Our starting design is a 94-residue helical minibinder, set against a MerR family transcriptional regulator from Anaerostipes. Every structure here, and every effect on binding, comes from a prediction model rather than a measurement.

The target, possibly one domain of the protein: MKTVREVSRLTDVSVRTFDYYDEIGLLCPDRVTEAGYGLYVTRALERLQNILLFRELEFSLKDIREILDRSDFDRQKALDQQI

The starting binder: QALELNLNPRQAEEVIDVLFEAADIFKSEGDEVAEKLVRTDAERVRNGDYEDEEERLEAVQDLAVDYGEFLLENFGSDDALRTVAERLIRIVAN

The binder rests its second and third helices on the target. Its Asp31, Val33, Ala34, Leu37, Phe70 and Phe75 gather around target Tyr20, while its Asp41 and Asp66 form salt bridges with target Arg16. Farther along the third helix, binder Glu73 and Asn74 hydrogen-bond to target Thr17. Each step changes the best binder so far, which we call the working design.

## Step 1: Positions 31, 51 and 69

We change aspartate 31 to glutamine, glutamate 51 to alanine and glutamate 69 to methionine. Loop residue Asp31 hydrogen-bonds to target Tyr20, Glu69 grazes target Ser14, and Glu51 has no lasting contact.

With these changes in place, predicted binding falls, so we drop them. Met69 settles against Ser14, but Gln31 loses the hydrogen bond, which may outweigh that gain.

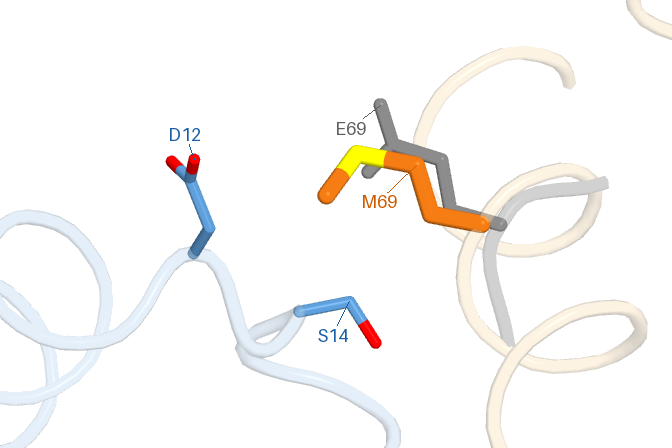
Glutamate 69 to methionine beside target Asp12 and Ser14, with the old side chain gray, the new one orange and target residues blue. Dashes in these pictures mark polar contacts in a single prediction; the text follows the consensus of the predictions, so the two can differ.

## Step 2: Positions 69 and 74

Next come glutamate 69 to alanine, at the residue grazing target Ser14, and asparagine 74 to phenylalanine. Asn74 hydrogen-bonds to target Thr17 and Tyr21.

Here the pair lowers predicted binding and is discarded. The model cannot place this binder reliably. Phenylalanine cannot supply asparagine's hydrogen bonds, which is one possible cause.

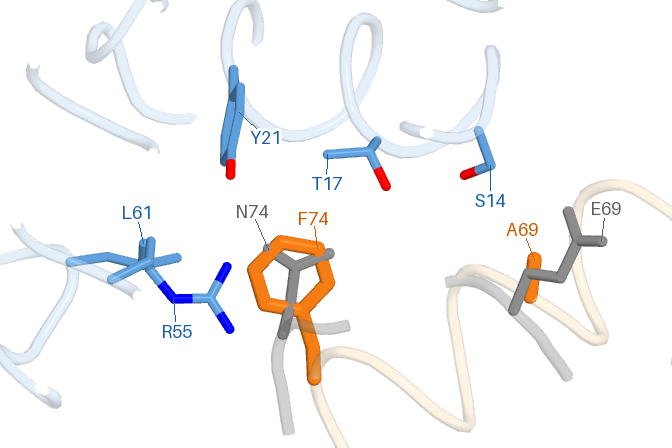
Asparagine 74 to phenylalanine and glutamate 69 to alanine, with target Ser14, Thr17, Tyr21, Arg55 and Leu61.

## Step 3: Position 66

Now we change aspartate 66 to glutamate, lengthening a third-helix acid that pairs with target Arg16.

From what the model says, this likely enhances binding, and Glu66 enters the working design. It hydrogen-bonds to the backbone of target Val15 and Arg16 in place of the salt bridge. Backbone NH groups at the start of a helix are often unpaired, and the extra carbon probably lets the carboxylate reach them.

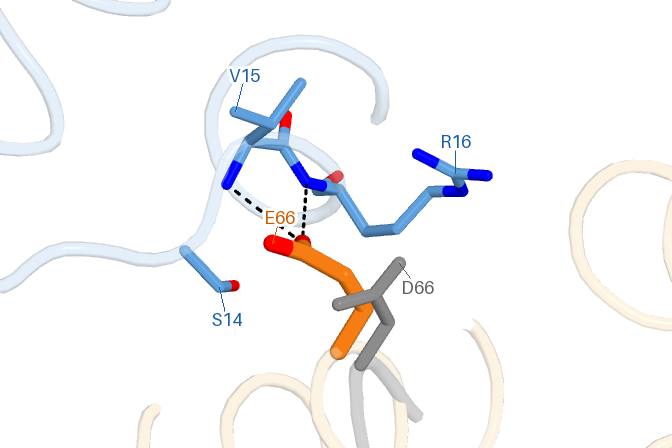
Aspartate 66 to glutamate, with target Ser14, Val15 and Arg16.

## Step 4: Positions 31 and 73

Aspartate 31 to glutamine returns, alongside glutamate 73 to aspartate. Asp31 bonds to target Tyr20, while Glu73 touches target Val13 and hydrogen-bonds to Ser14 and Thr17.

With both in place, predicted binding falls sharply, and neither stays. Asp73 retains only a backbone hydrogen bond to target Arg55, apparently too short for the rest. Gln31 and binder Ala34 also lose their hold on Tyr20, so both ends of the interface suffer.

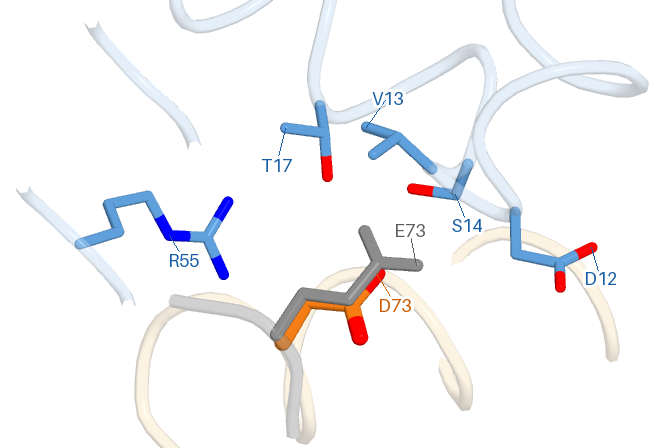
Glutamate 73 to aspartate, with target Asp12, Val13, Ser14, Thr17 and Arg55.

## Step 5: Positions 34, 37 and 66

We change alanine 34 to isoleucine, leucine 37 to tyrosine and glutamate 66 to glutamine. Ala34 and Leu37 flank target Tyr20, with Leu37 also touching Arg16 and Asp19, and Glu66 holds the target's backbone.

Here the trio lowers predicted binding steeply, and we leave it behind. No dependable pose emerges. Enlarging both of Tyr20's neighbors may crowd its ring.

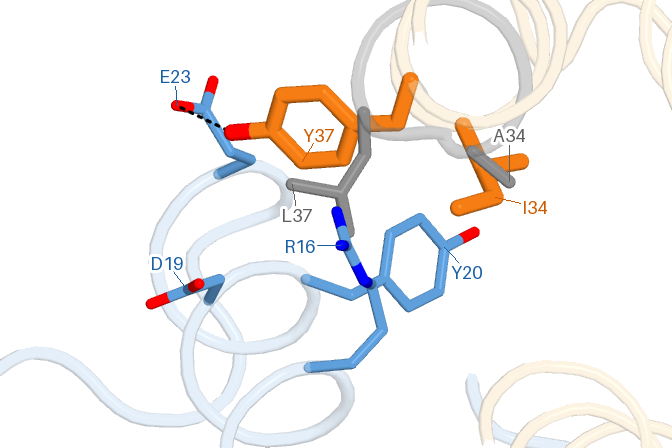
Leucine 37 to tyrosine and alanine 34 to isoleucine, with target Arg16, Asp19, Tyr20 and Glu23.

## Step 6: Positions 36, 69 and 92

The changes are lysine 36 to arginine, glutamate 69 to lysine and valine 92 to alanine. Of the old residues, only Glu69 reaches the target, brushing Ser14.

The model says these likely enhance binding, and all three carry forward. Arg36 forms a salt bridge with target Glu23, and Lys69 forms one with target Asp12 while lying against Ser14. Ala92 stays out of contact. Matching the target's acids with positive charges plausibly helps, though we cannot divide the credit.

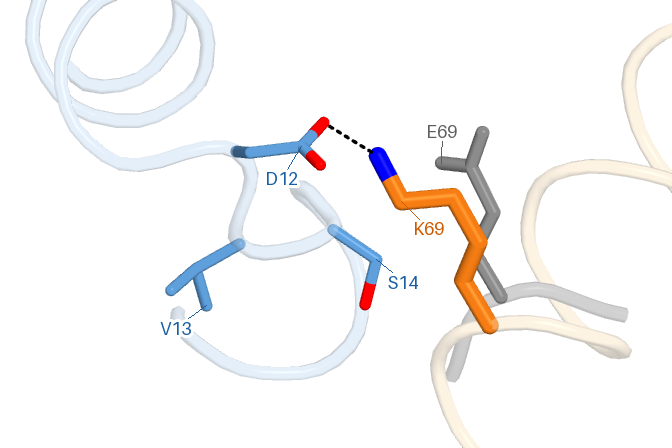
Glutamate 69 to lysine, with target Asp12, Val13 and Ser14.

## Step 7: Position 33

We change valine 33 to alanine, on the second helix, where it meets target Tyr20, Glu23 and Ile24.

With alanine in place, predicted binding stays about level, and we keep valine. Ala33 still touches Tyr20 and Glu23, so the lost contact with Ile24 seems to matter little.

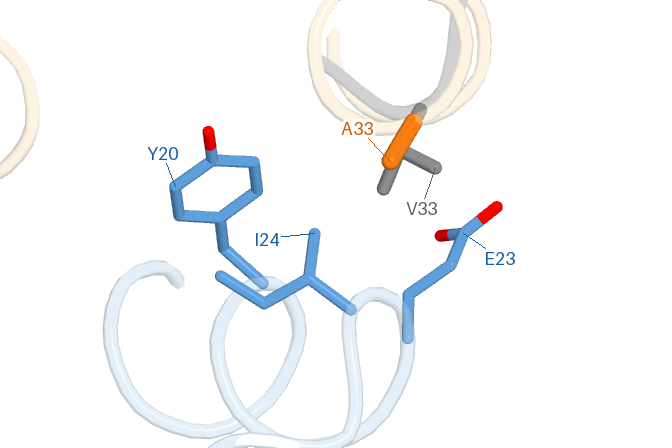
Valine 33 to alanine, with target Tyr20, Glu23 and Ile24.

## Step 8: Positions 70 and 73

Now we take phenylalanine 70 to leucine and glutamate 73 to leucine. Phe70 lies across target Arg16, Thr17 and Tyr20. Glu73 touches target Val13 and hydrogen-bonds to Ser14 and Thr17.

Here the pair raises predicted binding greatly, and both join the working design. Leu70 keeps Arg16 and Thr17, while Leu73 gives up the side-chain hydrogen bonds and nestles against target Val13 and Leu52. Binder Glu66 also gains a salt bridge to Arg16, though Asn74 loses its bond to Thr17. Covering a nonpolar patch with leucine avoids the cost of burying a charge, and the smaller residue at 70 may let the helix seat better.

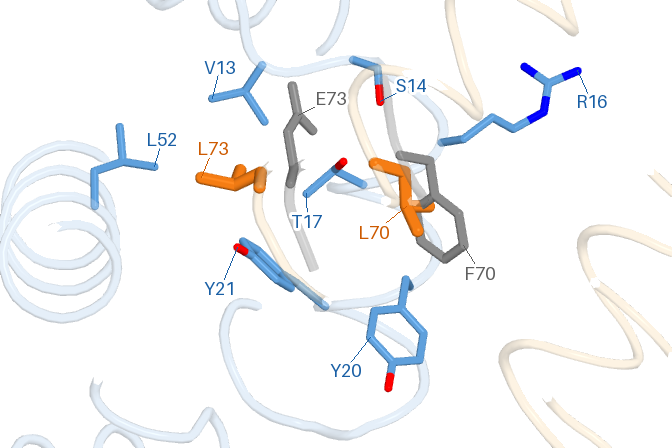
Glutamate 73 to leucine and phenylalanine 70 to leucine, with target Val13, Ser14, Arg16, Thr17, Tyr20, Tyr21 and Leu52.

## Step 9: Positions 37, 66 and 73

We change leucine 37 to isoleucine, glutamate 66 to aspartate and leucine 73 to aspartate. Leu37 touches target Tyr20, Glu66 grips the target from Ser14 to Arg16, and Leu73 covers target Val13 and Leu52.

From what the model says, binding likely diminishes a great deal, so none is kept. Ile37 adds contact with target Glu23, and Asp73 gains a salt bridge to target Arg55. But the nonpolar contacts at 73 vanish, and Asp66 misses the Val15 and Arg16 backbone, losses that probably dominate.

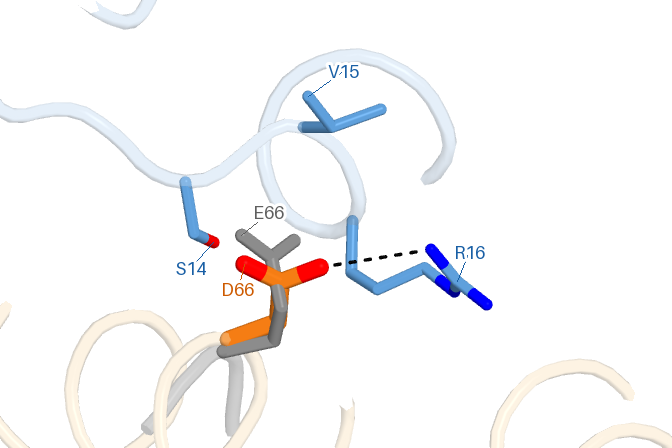
Glutamate 66 to aspartate, with target Ser14, Val15 and Arg16.

## Step 10: Positions 31, 44 and 66

Next are aspartate 31 to tryptophan, arginine 44 to tyrosine and glutamate 66 to tyrosine. Asp31 bonds to target Tyr20, Arg44 sits near the like charge of target Arg16, and Glu66 binds Arg16 and its adjoining backbone.

With these aromatics in place, predicted binding falls heavily, and we discard them. The pose becomes uncertain. Any relief of repulsion at 44 is presumably swamped by replacing well-paired acids with bulky rings.

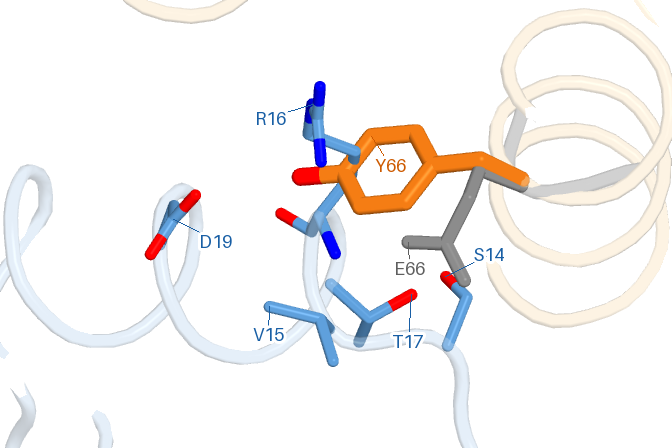
Glutamate 66 to tyrosine, laid onto the earlier design's pose, with target Ser14, Val15, Arg16, Thr17 and Asp19.

## Step 11: Position 63

We change leucine 63 to tryptophan, at a third-helix site that only skims target Arg16.

Here tryptophan keeps predicted binding roughly steady, and leucine stays. Trp63 leans on Arg16, but binder Glu66 loses its salt bridge and some close contact. Gain and loss may cancel.

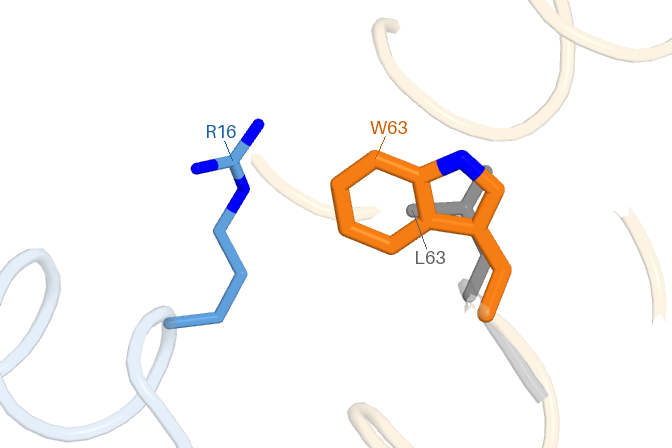
Leucine 63 to tryptophan, with target Arg16.

## Step 12: Position 41

Now we change aspartate 41 to asparagine. Asp41 makes the second helix's salt bridge with target Arg16.

The model says this likely diminishes binding severely, so we keep aspartate. The variant has no trustworthy pose. Because this lone change preserves size while removing charge, it suggests that the charge matters, perhaps especially with binder Arg44 so near target Arg16.

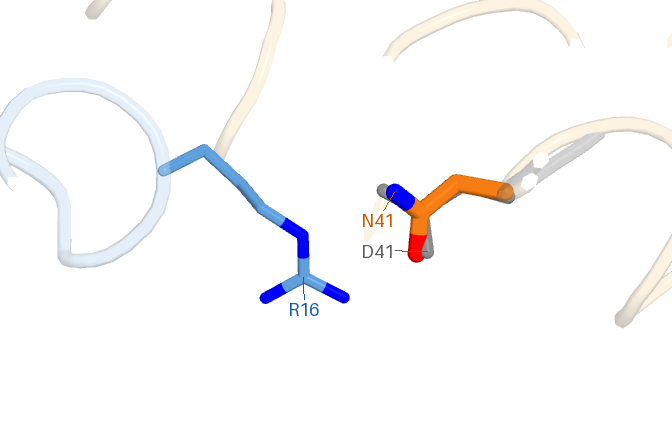
Aspartate 41 to asparagine, laid onto the earlier design's pose, with target Arg16.

## Step 13: Position 63

We return to the residue skimming target Arg16, changing leucine 63 to isoleucine.

With isoleucine in place, predicted binding stays near level, and the working design stands. Ile63 makes equally faint contact. Binder Glu66 again loses its salt bridge, hinting that this bridge is dispensable.

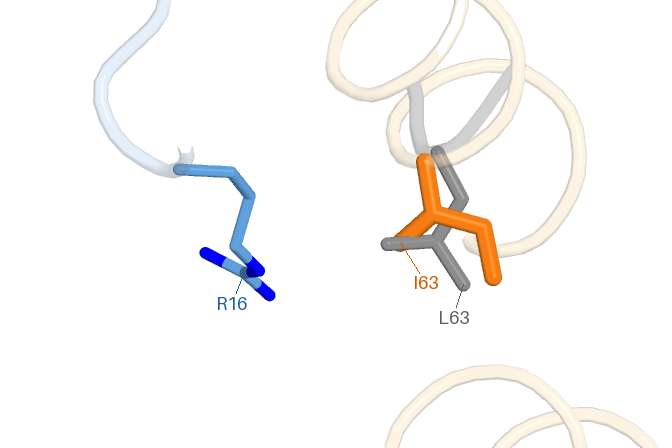
Leucine 63 to isoleucine, with target Arg16.

## Step 14: Positions 34, 63 and 70

The changes are alanine 34 to leucine, leucine 63 to alanine and leucine 70 to alanine. Ala34 meets target Tyr20, Leu63 brushes target Arg16, and Leu70 rests on Arg16 and Thr17.

Here the set lowers predicted binding sharply and is dropped. The model finds no convincing placement. Crowding at 34 and a cavity at 70 are both plausible causes.

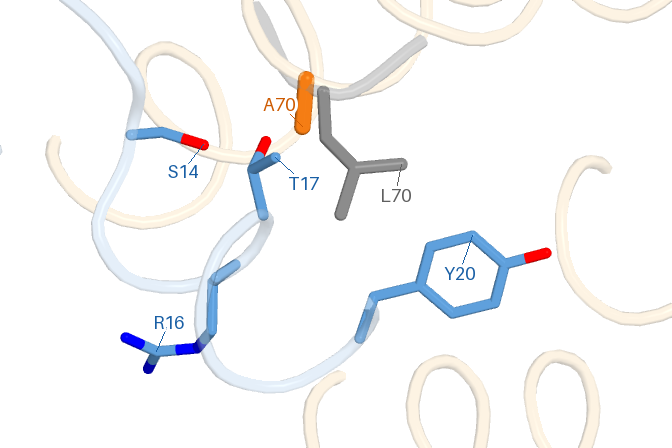
Leucine 70 to alanine, laid onto the earlier design's pose, with target Ser14, Arg16, Thr17 and Tyr20.

## Step 15: Positions 66 and 70

We pair glutamate 66 to glutamine with leucine 70 to alanine. The old residues sit one helical turn apart, together covering target Ser14 through Thr17.

From what the model says, this likely diminishes binding greatly, and we keep neither. Again the pose is unresolved. The lost charge, the lost bulk or both could be responsible.

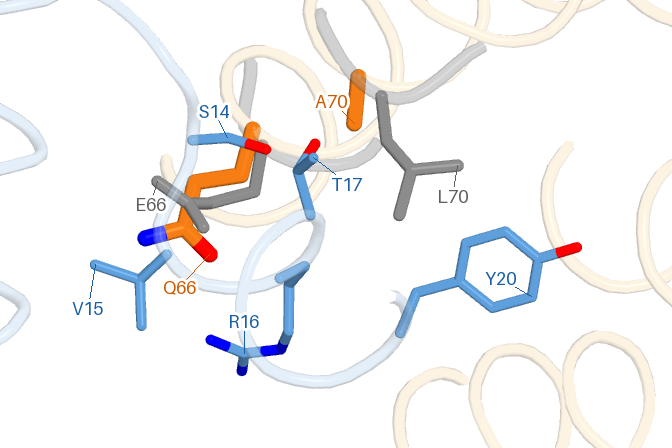
Glutamate 66 to glutamine and leucine 70 to alanine, laid onto the earlier design's pose, with target Ser14, Val15, Arg16, Thr17 and Tyr20.

## Step 16: Positions 43 and 66

Now glutamate 66 to glutamine comes with glutamate 43 to arginine. Glu66 holds target Arg16 and the nearby backbone, while Glu43 makes no regular contact.

With these in place, predicted binding stays about level, and the working design is unchanged. Arg43 remains clear of the target. Gln66 loses the salt bridge but preserves the backbone hydrogen bonds, so reach and hydrogen bonding seem more important here than charge. That casts suspicion on Ala70 in the previous step.

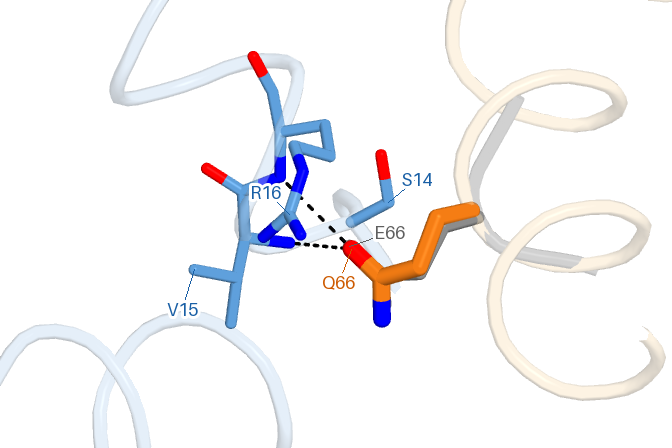
Glutamate 66 to glutamine, with target Ser14, Val15 and Arg16.

## Step 17: Positions 37, 69 and 73

We change leucine 37 to tyrosine, lysine 69 to isoleucine and leucine 73 to tryptophan. On the target, the old residues respectively touch Tyr20, pair with Asp12, and cover Val13 and Leu52.

Here the changes lower predicted binding steeply, and none survives. Tyr37 hydrogen-bonds to target Arg16 and Asp19, and Trp73 to target Tyr21. Yet the Asp12 bridge and Leu52 contact disappear, and binder Asp31 and Val33 leave Tyr20. The large rings may gain their bonds by disturbing the wider fit.

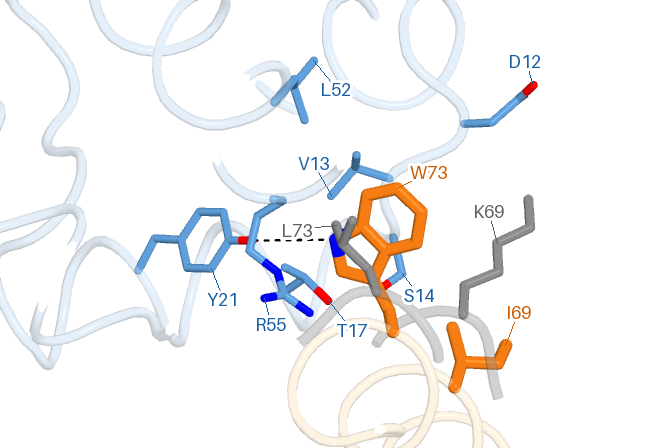
Leucine 73 to tryptophan and lysine 69 to isoleucine, with target Asp12, Val13, Ser14, Thr17, Tyr21, Leu52 and Arg55.

## Step 18: Positions 37 and 70

Next are leucine 37 to methionine, beside target Tyr20, and leucine 70 to asparagine, over target Arg16 and Thr17.

The model says these likely diminish binding, so both leucines stay. Met37 adds contact with Arg16, and Asn70 hydrogen-bonds to target Ser14 and Thr17, but binder Glu66 loses part of its backbone grip. Polar contacts at 70 may be a poor substitute for nonpolar cover.

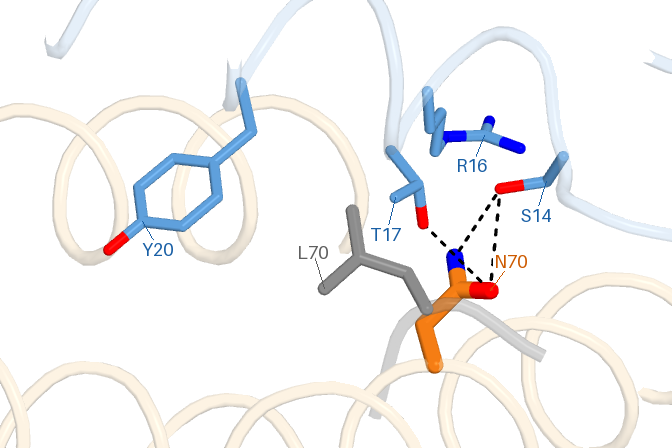
Leucine 70 to asparagine, with target Ser14, Arg16, Thr17 and Tyr20.

## Step 19: Position 66

We change glutamate 66 to arginine, at the residue engaging target Ser14, Val15 and Arg16.

With arginine in place, predicted binding falls drastically, and we retain glutamate. The model cannot settle on a pose. Arginine's side chain cannot accept hydrogen bonds from the backbone, and it probably repels Arg16 as well.

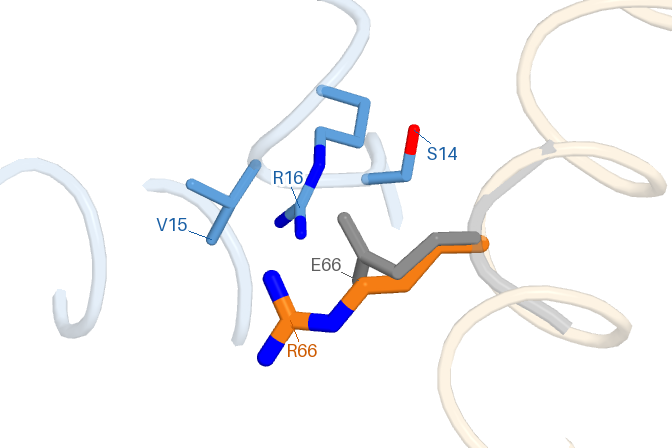
Glutamate 66 to arginine, laid onto the earlier design's pose, with target Ser14, Val15 and Arg16.

## What this target wants

The best design is the one from step 8, which also carries the changes from steps 3 and 6. Its interface is modelled with confidence, and its predicted binding far exceeds that of the start.

Its sequence: QALELNLNPRQAEEVIDVLFEAADIFKSEGDEVAERLVRTDAERVRNGDYEDEEERLEAVQDLAVEYGKLLLLNFGSDDALRTVAERLIRIAAN

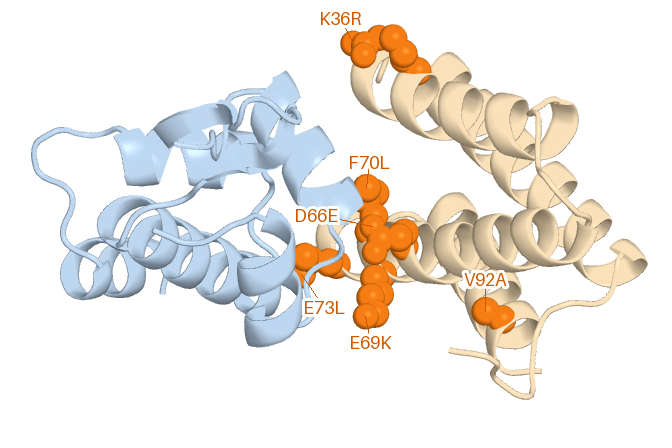
The whole final complex, with the target pale blue, the binder pale orange and side chains that differ from the start as orange spheres.

Around target Arg16, the predictions favor a negative charge at binder position 41 and, at 66, a side chain long enough to accept hydrogen bonds from the target's backbone. Glutamate suits that role, and glutamine appears tolerated. They also favor medium-sized nonpolar residues on the third helix, with Leu70 over target Arg16 and Thr17, and Leu73 against target Val13 and Leu52.

Around target Tyr20, the favored binder keeps Asp31 for its hydrogen bond, a small Ala34 and Leu37, while its Asn74 bonds to neighboring Tyr21. At the edges, binder Arg36 and Lys69 complement target Glu23 and Asp12. Binder positions 33 and 63 look more forgiving.

The clearest predicted penalties come from neutralizing position 41 or putting arginine at 66. Evidence from combined changes also argues against extra bulk beside target Tyr20, alanine or asparagine at 70, and aspartate or tryptophan at 73. A new hydrogen bond or salt bridge seems worth having only when the surrounding fit survives.